# Fitting a minibinder to a DUF4440 protein

A binder at this site had to satisfy several kinds of chemistry at once. The target, a DUF4440 domain-containing protein from Bacteroidota, presented a greasy N-terminal helix, a second helix of mixed polarity, and a strand with acidic side chains and accessible backbone groups. The problem was to bury the nonpolar surface without leaving polar atoms stripped of water and lacking a partner.

Target sequence: MKTRLLSFICLLVITFSHAQESEVSLILGQREASNQALRAFDEELNATFSTADAFITTGAGTLIAGKEALSAYLKSQKGPKMYWIRTPDEVIVNPKTMLAWETGTWKGYYEDSDKPVVGGKYSAQWTKASGTWLIRSQLFVTLDQQ

The starting design, a helical minibinder of 91 residues: SQRSVEDHILTGIQFAKYKQRQLEKRRERAAGDGEEIARIDEQLEITRQLEAPFQEFLAQVRRDGLRGPEEKLESIQNSPLLARLRELEAQ

Backbone model:
């Protein structure tokens, strides 16, 4: 590993972020890594951003209990492949509990398109109980359809 | 690892975009305050200019791996734009 390079990048992120914003920036990074995993259709990788017992309600109202169920749900979808991009609007960290509140918007796309065909709003609870920020729960609601 | 480096660069990009969205919300609340809007617009422009090297750096790392990224990092660290952004945030 090039330790000097990794140290340089960490210093850049720290200097760009205020100290009180460092946990927010880590959550934003995890969210984007999840977006990238979905864009690559890597359901197993995407599931690693959630706690084992995470609860997710999908935009159409399906309840998914656990990260393994999330991976299976994504793998089982029929029809044209889709990916989703979540865009955080607000992230608030409680430093006493190391839980965080996220709200934002999401858009769904067919695999070969950059035009959204579905979208809505979401909220999420994050936890750092394991030492890394993971999604403990998410709620999605479809509000726009093409 | 290359993925770890990419994740850190992506964190910087997403934080810059998040700051842009927060500034846009403040701009909406500042309606009628031309001096505050001017300060916010300068911060928006600075955050966009700071984001651009991260985007270029990500593309370089994805294309070429971990070779030759250090000069770009030093340019970002030494940019007067970051110092100006911090000055505006303190007001």
């Amino acid at each position: 590993m090039k330790t000097r390079l990794l140290s340089f990048i960490c210093l850049l992120v720290i200097t760009f972020s205020h100290a009180q914003e460092s946990e927010v920036s880590l959550i934003l990074g995890q969210r984007e890594a999840s977006n990238q995993a979905l864009r690559a259709f890597d359901e197993e990788l995407n599931a690693t951003f959630s706690t084992a017992d995470a609860f997710i309600t999908t935009g159409a109202g399906t309840l998914i209990a656990g990260k393994e169920a999330l991976s299976a749900y994504l793998k089982s979808q029929k029809g044209p492949k889709m990916y989703w991009i979540r865009t955080p609007d607000e992230v608030i960290v409680n430093p006493k509990t190391m839980l965080a509140w996220e709200t934002g918007t999401w858009k769904g796309y067919y695999e070969d398109s950059d035009k959204p065909v579905v979208g809505g709003k979401y909220s999420a609870q994050w936890t750092k109980a394991s030492g890394t920020w993971l999604i403990r729960s998410q709620l999605f609601v479809t509000l726009d359809q093409q | 690892s290359q993925r770890s480096v990419e994740d850190h660069i992506l964190t910087g990009i997403q934080f810059a975009k998040y700051k842009q969205r927060q500034l846009e919300k403040r701009r909406e609340r500042a309606a009628g305050d031309g001096e505050e809007i001017a300060r916010i617009d300068e911060q928006l422009e600075i955050t966009r200019q700071l984001e651009a090297p991260f985007q270029e750096f990500l593309a370089q790392v994805r294309r070429d791996g971990l070779r030759g990224p250090e000069e770009k990092l030093e340019s970002i660290q030494n940019s007067p734009l970051l110092a100006r952004l911090r000055e505006l945030e303190a007001q």

Each step mutated the baseline, meaning the best binder so far, and was compared with it. All structures and outcomes here were computed from predicted models of the interface, and none was measured.

## Step 1: Thr11 to His, Gly12 to Val and Tyr18 to Lys

In the binder's first helix, Thr11 rested on target Ser25 and Gly12 grazed target Phe16. Tyr18 lay against the target's Val24, Leu28 and Glu90 and hydrogen-bonded to its Val91 backbone.

The triple mutant was a far poorer predicted binder and was dropped. It could not be placed reliably on the target, and the loss could not be assigned to any one mutation.

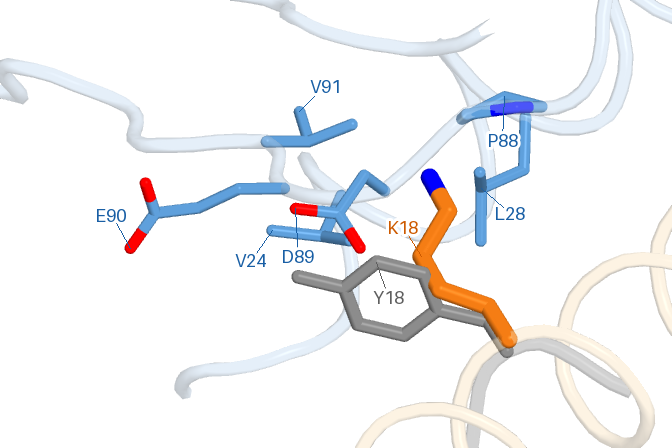
Tyr18 to Lys overlaid on the baseline pose, with the old side chain gray, the new one orange, and target residues including Leu28, Glu90 and Val91 blue. Only one of the repeated predictions is pictured each time, with dashes for its possible hydrogen bonds; some don't hold up in repeat predictions, and the text doesn't count them.

## Step 2: Asp7 to Met

Asp7, near the start of the first helix, had no stable contact with the target. With methionine there, predicted binding was essentially unchanged, and the baseline stood. Met7 reached target Ala33 while binder Leu82 left target Thr15, so the gain and loss may have cancelled.

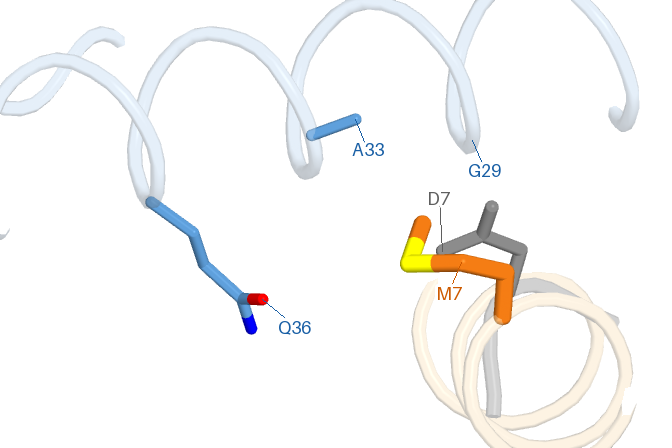
Asp7 to Met beside target Gly29, Ala33 and Gln36.

## Step 3: Gly12 to Lys

Gly12 only brushed target Phe16. The lysine variant performed about the same in silico and was not kept. Lys12 found no lasting partner, and the binder shifted, losing contacts with target Cys10 and Ser17 and between its own Ala16 and target Phe16. Those contacts apparently mattered little.

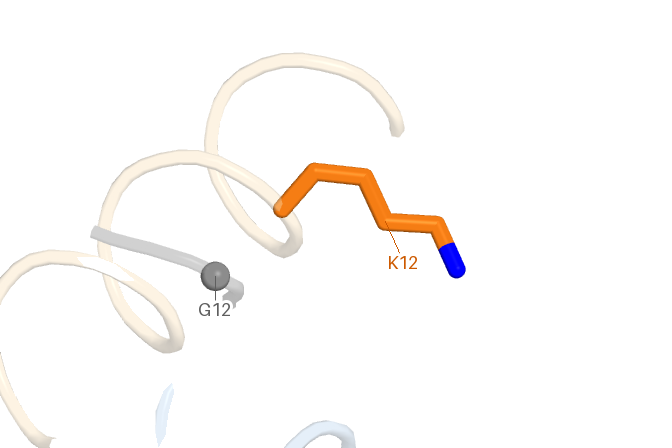
Gly12 to Lys, with no target residue near enough to draw.

## Step 4: Tyr18 to Gln

Tyr18 spanned the target's second helix and strand, from Leu28 to Val91. Changing it alone to glutamine greatly reduced predicted binding, so tyrosine stayed. No dependable binding mode emerged. Glutamine can form hydrogen bonds, but it probably could not replace the ring's broad packing surface.

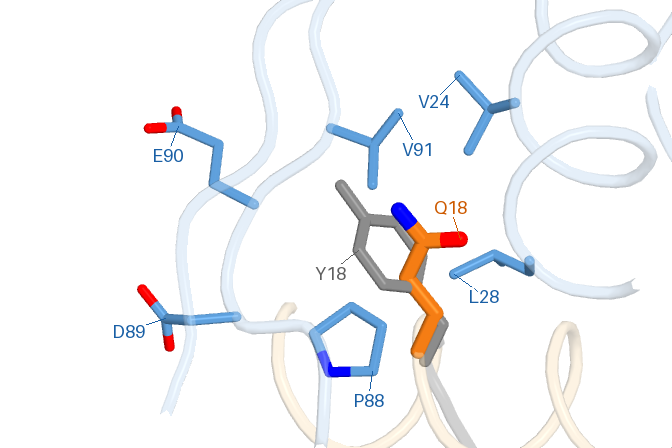
Tyr18 to Gln overlaid on the baseline pose, near target Val24, Leu28 and Val91.

## Step 5: Phe15 to Gln

Phe15, about a turn earlier, touched target Phe16, Ser17, Glu21, Ser25 and Leu28. The glutamine variant underperformed in silico and was set aside. Its position on the target was uncertain. A polar amide plausibly paid too much to shed water beside the target's phenylalanine and leucine.

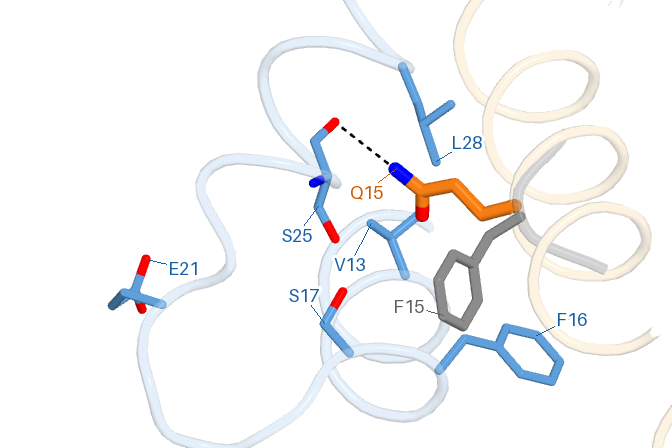
Phe15 to Gln among target Phe16, Ser17, Glu21, Ser25 and Leu28.

## Step 6: His8 to Met, Gln14 to Gly and Leu73 to Met

His8 touched target Cys10, and Gln14 touched target Glu32. Leu73, in the binder's third helix, sat against target Phe8, Ile9 and Leu12. Together the mutations improved predicted binding, and all three entered the baseline.

Met8 covered target Leu6, Ile9 and Cys10, Met73 kept leucine's partners, and Gly14 made only glancing contact. Binder Ile13 and Lys17 now met target Glu32, although the salt bridge from binder Lys19 to target Glu21 was among the losses. Flexible methionines may have suited the greasy helix, or removing the glutamine side chain may have let its neighbors approach, but neither effect was isolated.

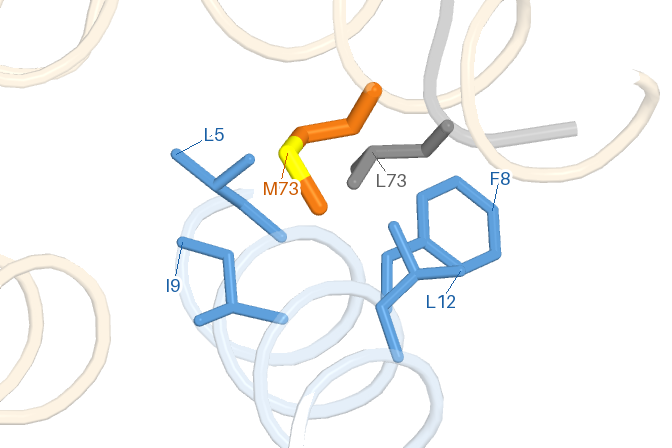
Leu73 to Met against target Leu5, Phe8, Ile9 and Leu12.

## Step 7: Leu10 to Arg, Phe54 to Ala and Glu74 to Gln

Leu10 contacted target Ala33, Phe54 in the binder's second helix skimmed target Leu12, and Glu74 leaned on target Phe8. This combination was a much poorer predicted binder and was discarded.

Arg10 kept its contact and added a hydrogen bond to target Gln36, but Ala54 and Gln74 held nothing steadily. The binder moved, separating its Phe15 from target Phe16. Lost packing probably outweighed the new bond, though each mutation's share was unclear.

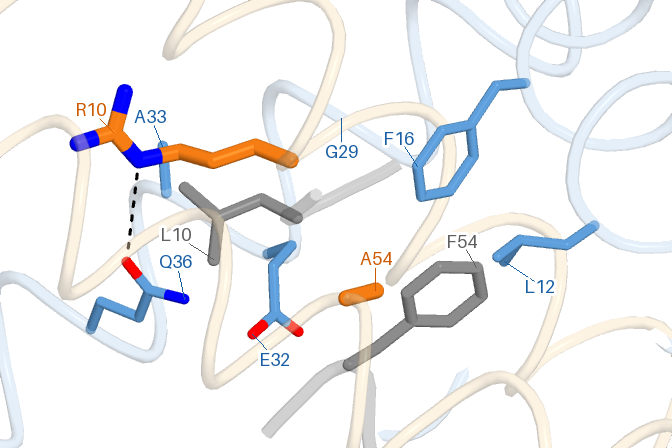
Leu10 to Arg and Phe54 to Ala, with target Leu12, Phe16, Ala33 and Gln36.

## Step 8: Tyr18 to Lys

In this baseline, Tyr18 touched target Leu28, Pro88, Asp89 and Glu90 and still bonded to the target's Val91 backbone. Lysine alone sharply reduced predicted binding and was rejected. The model gave no trustworthy placement, suggesting that a positive charge near the acidic strand was no substitute for the ring.

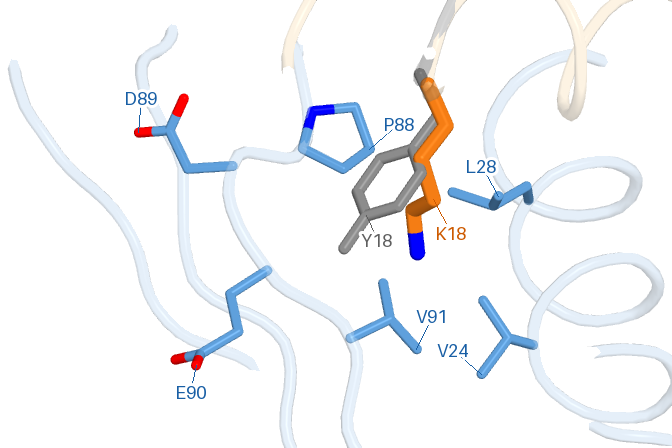
Tyr18 to Lys overlaid on the baseline pose, near target Leu28, Asp89 and Glu90.

## Step 9: Tyr18 to His

Histidine put a different aromatic ring where Tyr18 met target Leu28 and the strand. It underperformed badly in silico, leaving the baseline in place. The complex was too uncertain for contacts to be read. Histidine's ring is smaller and more polar, and likely filled the space poorly.

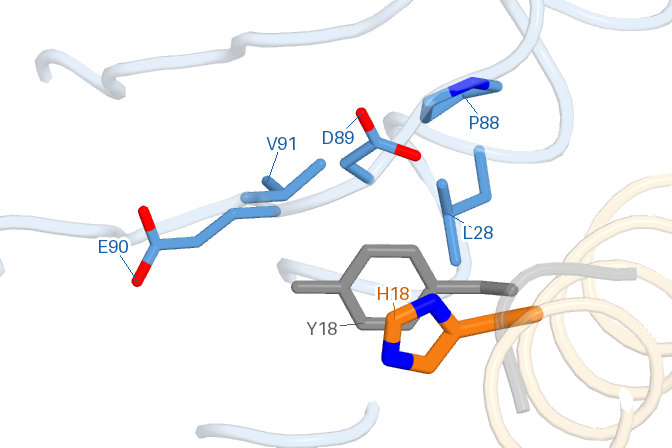
Tyr18 to His beside target Leu28 and Pro88 through Val91.

## Step 10: Pro69 to Ala

Pro69, early in the third helix, rested on target Leu5. The alanine variant was a better predicted binder and became the baseline.

Ala69 had no consistent target contact. Farther away, binder Lys25 gained packing and a salt bridge with target Asp89, while binder Arg21 left target Thr87. Releasing proline's backbone constraint may have let the binder settle differently, since the local contacts did not explain the gain.

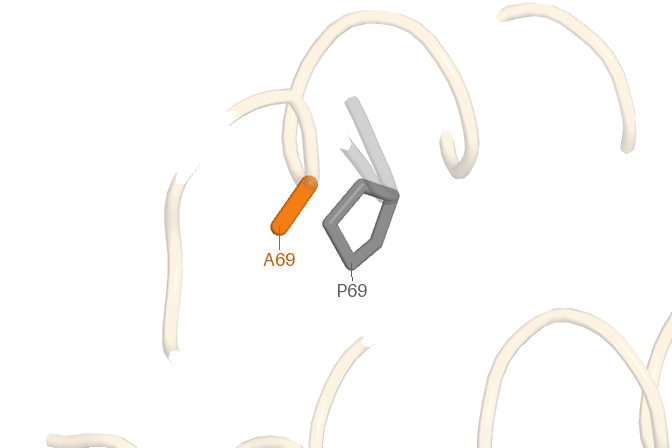
Pro69 to Ala, with the earlier binder overlaid on the new pose and no target residue near enough to draw.

## Step 11: Tyr18 to Asn

Tyr18 now lay on target Leu28, Pro88 and Glu90, with its hydrogen bond intact. Asparagine made a far poorer predicted binder and was not retained. No well-defined complex formed in the model, presumably because the short polar side chain could not bridge helix and strand.

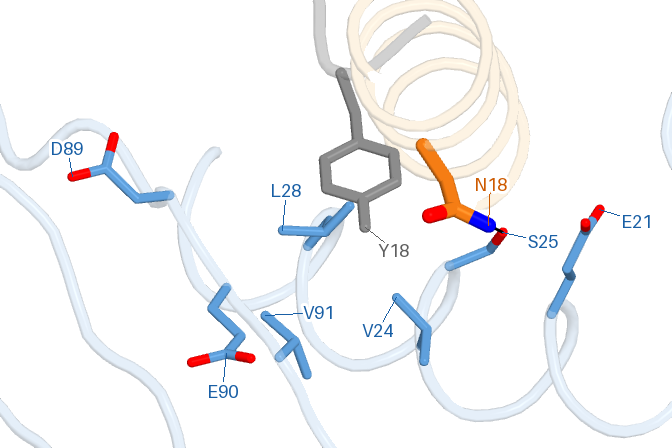
Tyr18 to Asn near target Val24, Leu28, Glu90 and Val91.

## Step 12: Tyr18 to Phe

This mutation removed only the hydroxyl through which Tyr18 bonded to target Val91. Predicted binding was about the same, and the baseline kept tyrosine.

Phe18 nestled against target Leu28, Pro88, Asp89 and Glu90. The hydrogen bond was gone, as was the salt bridge from binder Lys25 to target Asp89. This tolerance suggested that the six-membered ring supplied most of tyrosine's value.

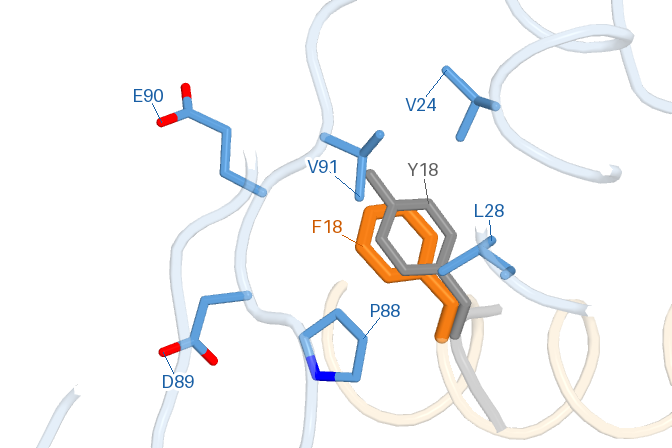
Tyr18 to Phe among target Val24, Leu28 and Pro88 through Val91.

## Step 13: Glu70 to Pro

Glu70, in the third helix, had no persistent target partner. Proline left predicted binding effectively unchanged and was not carried forward. It made no steady contact either, and was perhaps tolerated because proline fits more easily near the start of a helix.

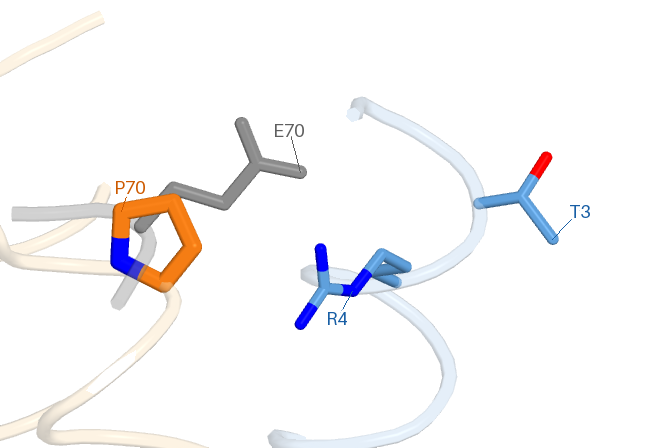
Glu70 to Pro near target Thr3 and Arg4.

## Step 14: Arg62 to Val

Arg62 reached from the binder's second helix to hydrogen-bond with target Gln36. Valine reduced predicted binding, so arginine remained. Val62 lost hold of the target, and new contacts elsewhere with target Val91 and Met1 did not compensate. A short nonpolar side chain likely lacked both the reach and the donor groups for this spot.

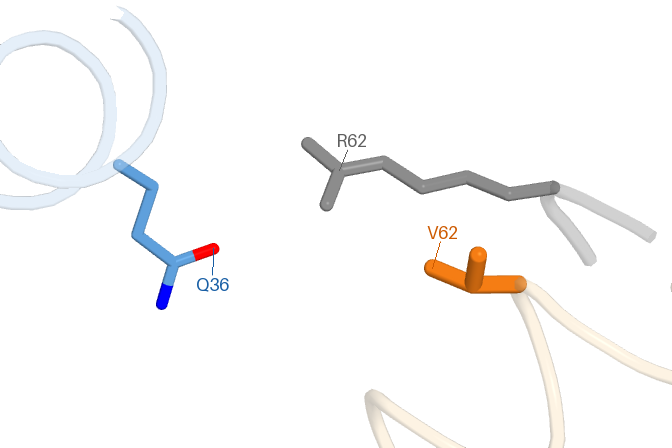
Arg62 to Val beside target Gln36.

## Step 15: Tyr18 to His

Histidine was tried again, now with Ala69 present, where Tyr18 contacted target Leu28, Pro88, Glu90 and Val91. Predicted binding fell steeply and the variant was dropped. It again lacked a credible pose, so the change at position 69 had apparently not made a small polar ring acceptable.

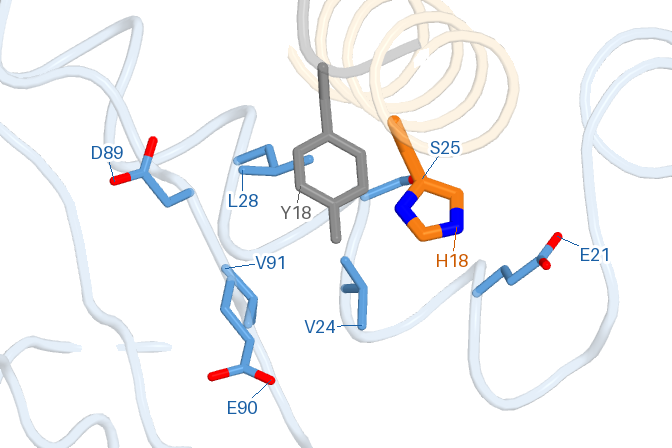
Tyr18 to His near target Val24, Leu28, Asp89 and Val91.

## Step 16: Leu10 to Val, Thr11 to Ser and Met73 to Leu

Leu10 touched target Glu32 and Ala33, Thr11 touched target Ser25, and Met73 touched target Phe8. The variant underperformed by a wide margin in silico and was discarded.

Val10 added target Gly29 and Leu73 added target Ile9, while Ser11 only grazed target Ser25 and Gly29. Losing threonine's methyl group may have loosened the fit, but these modest changes did not explain so large a drop or single out a cause.

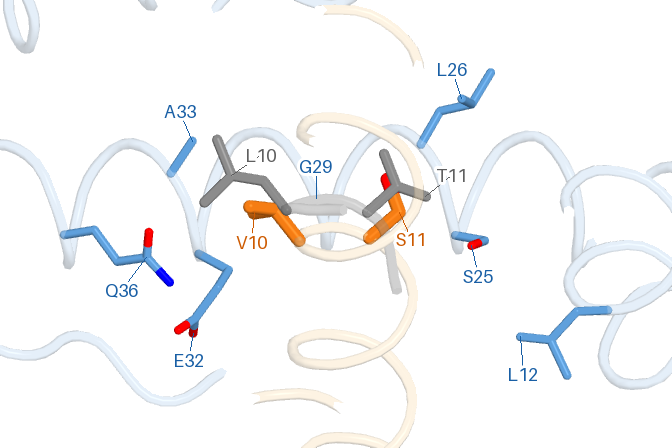
Leu10 to Val and Thr11 to Ser, with target Ser25, Gly29, Glu32 and Ala33.

## Step 17: Phe15 to Val

By this point, binder Phe15 packed only against target Phe16. The valine variant outperformed the baseline in silico and replaced it.

Val15 held target Phe16 and also met target Ser25, while binder Leu66 gained contact with target Leu5. Given glutamine's result on an earlier baseline, the position seemed to favor nonpolar character, with a compact side chain perhaps fitting more easily than a ring.

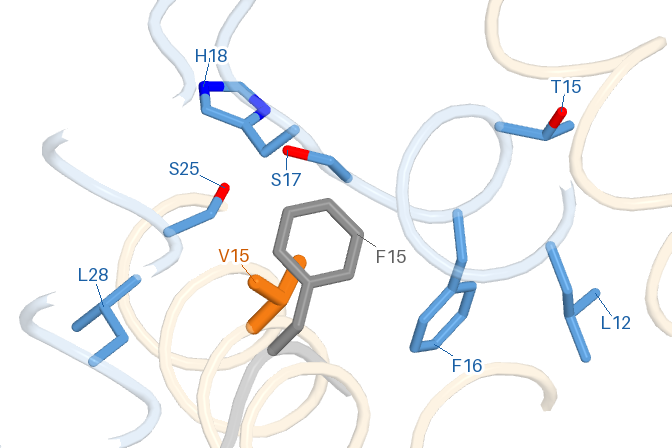
Phe15 to Val among target Leu12, Phe16, Ser25 and Leu28.

## Step 18: Tyr18 to Leu

Tyr18 still contacted target Leu28, Pro88, Glu90 and Val91. Leucine, nonpolar but not aromatic, gave a much poorer predicted binder and was rejected.

Leu18 touched target Leu28 and Asp89 but missed tyrosine's other partners. Binder Gln22 and Lys25 also lost their hydrogen bonds to the target's Asp89 backbone. Hydrophobicity alone seemed insufficient, and a flat ring may have helped align the helix with the strand.

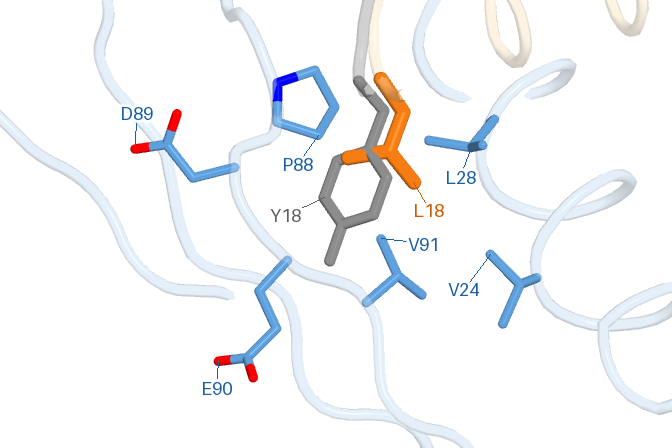
Tyr18 to Leu beside target Leu28 and Pro88 through Val91.

## Step 19: Glu70 to Tyr

Glu70 lay at the fringe of target Met1, Arg4 and Leu5. The tyrosine variant was a comparable predicted binder, and the baseline stood. Tyr70 leaned on target Arg4, but binder Phe54 left target Phe16 and binder Leu66 left target Leu5. As with proline, the result suggested a permissive position at the rim.

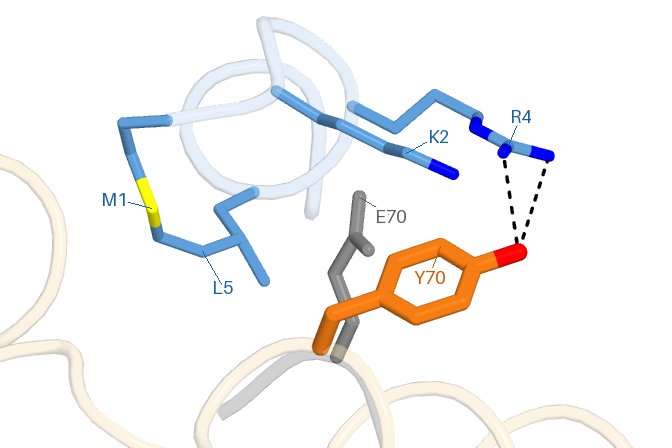
Glu70 to Tyr near target Met1, Lys2, Arg4 and Leu5.

## The final design

The variant from step 17 was the best overall, and a far better predicted binder than the start. It carried His8 to Met, Gln14 to Gly, Phe15 to Val, Pro69 to Ala and Leu73 to Met, and its interface was modelled with confidence.

Final sequence: SQRSVEDMILTGIGVAKYKQRQLEKRRERAAGDGEEIARIDEQLEITRQLEAPFQEFLAQVRRDGLRGAEEKMESIQNSPLLARLRELEAQ

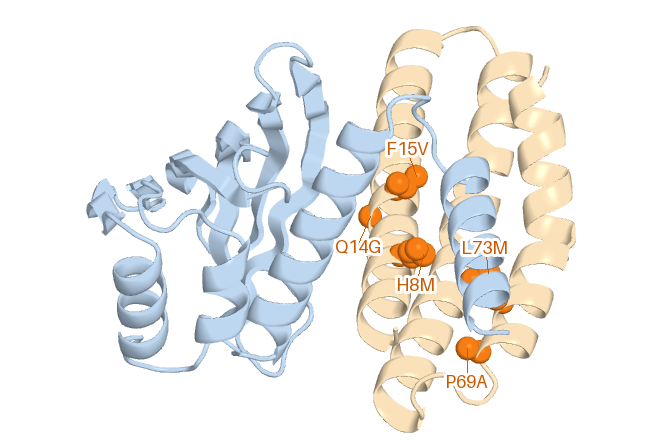
The final complex, with the target pale blue, the binder pale orange, and side chains that differ from the start as orange spheres.

## What this target wants from a binder

Above all, the predictions favored tyrosine or phenylalanine at binder position 18, between target Leu28 and the strand from Pro88 to Val91. They also favored a compact nonpolar residue at position 15, against target Phe16, and a long hydrogen-bond donor such as arginine at 62, facing target Gln36. Alanine was preferred to proline at 69.

In the best model, binder Met8, Phe54, Leu66 and Met73 covered the greasy helix, while binder Arg21, Gln22 and Lys25 supplied charge or hydrogen bonds to target Asp89. These roles were not tested singly, and Met8, Gly14 and Met73 were supported only as a group.

The predictions argued against lysine, amides, histidine or leucine at 18, glutamine at 15 and valine at 62. They also disfavored the combined mutations that trimmed Thr11 or Phe54, and gave no reason to pursue extra contacts at positions 7 and 70 at the expense of packing elsewhere.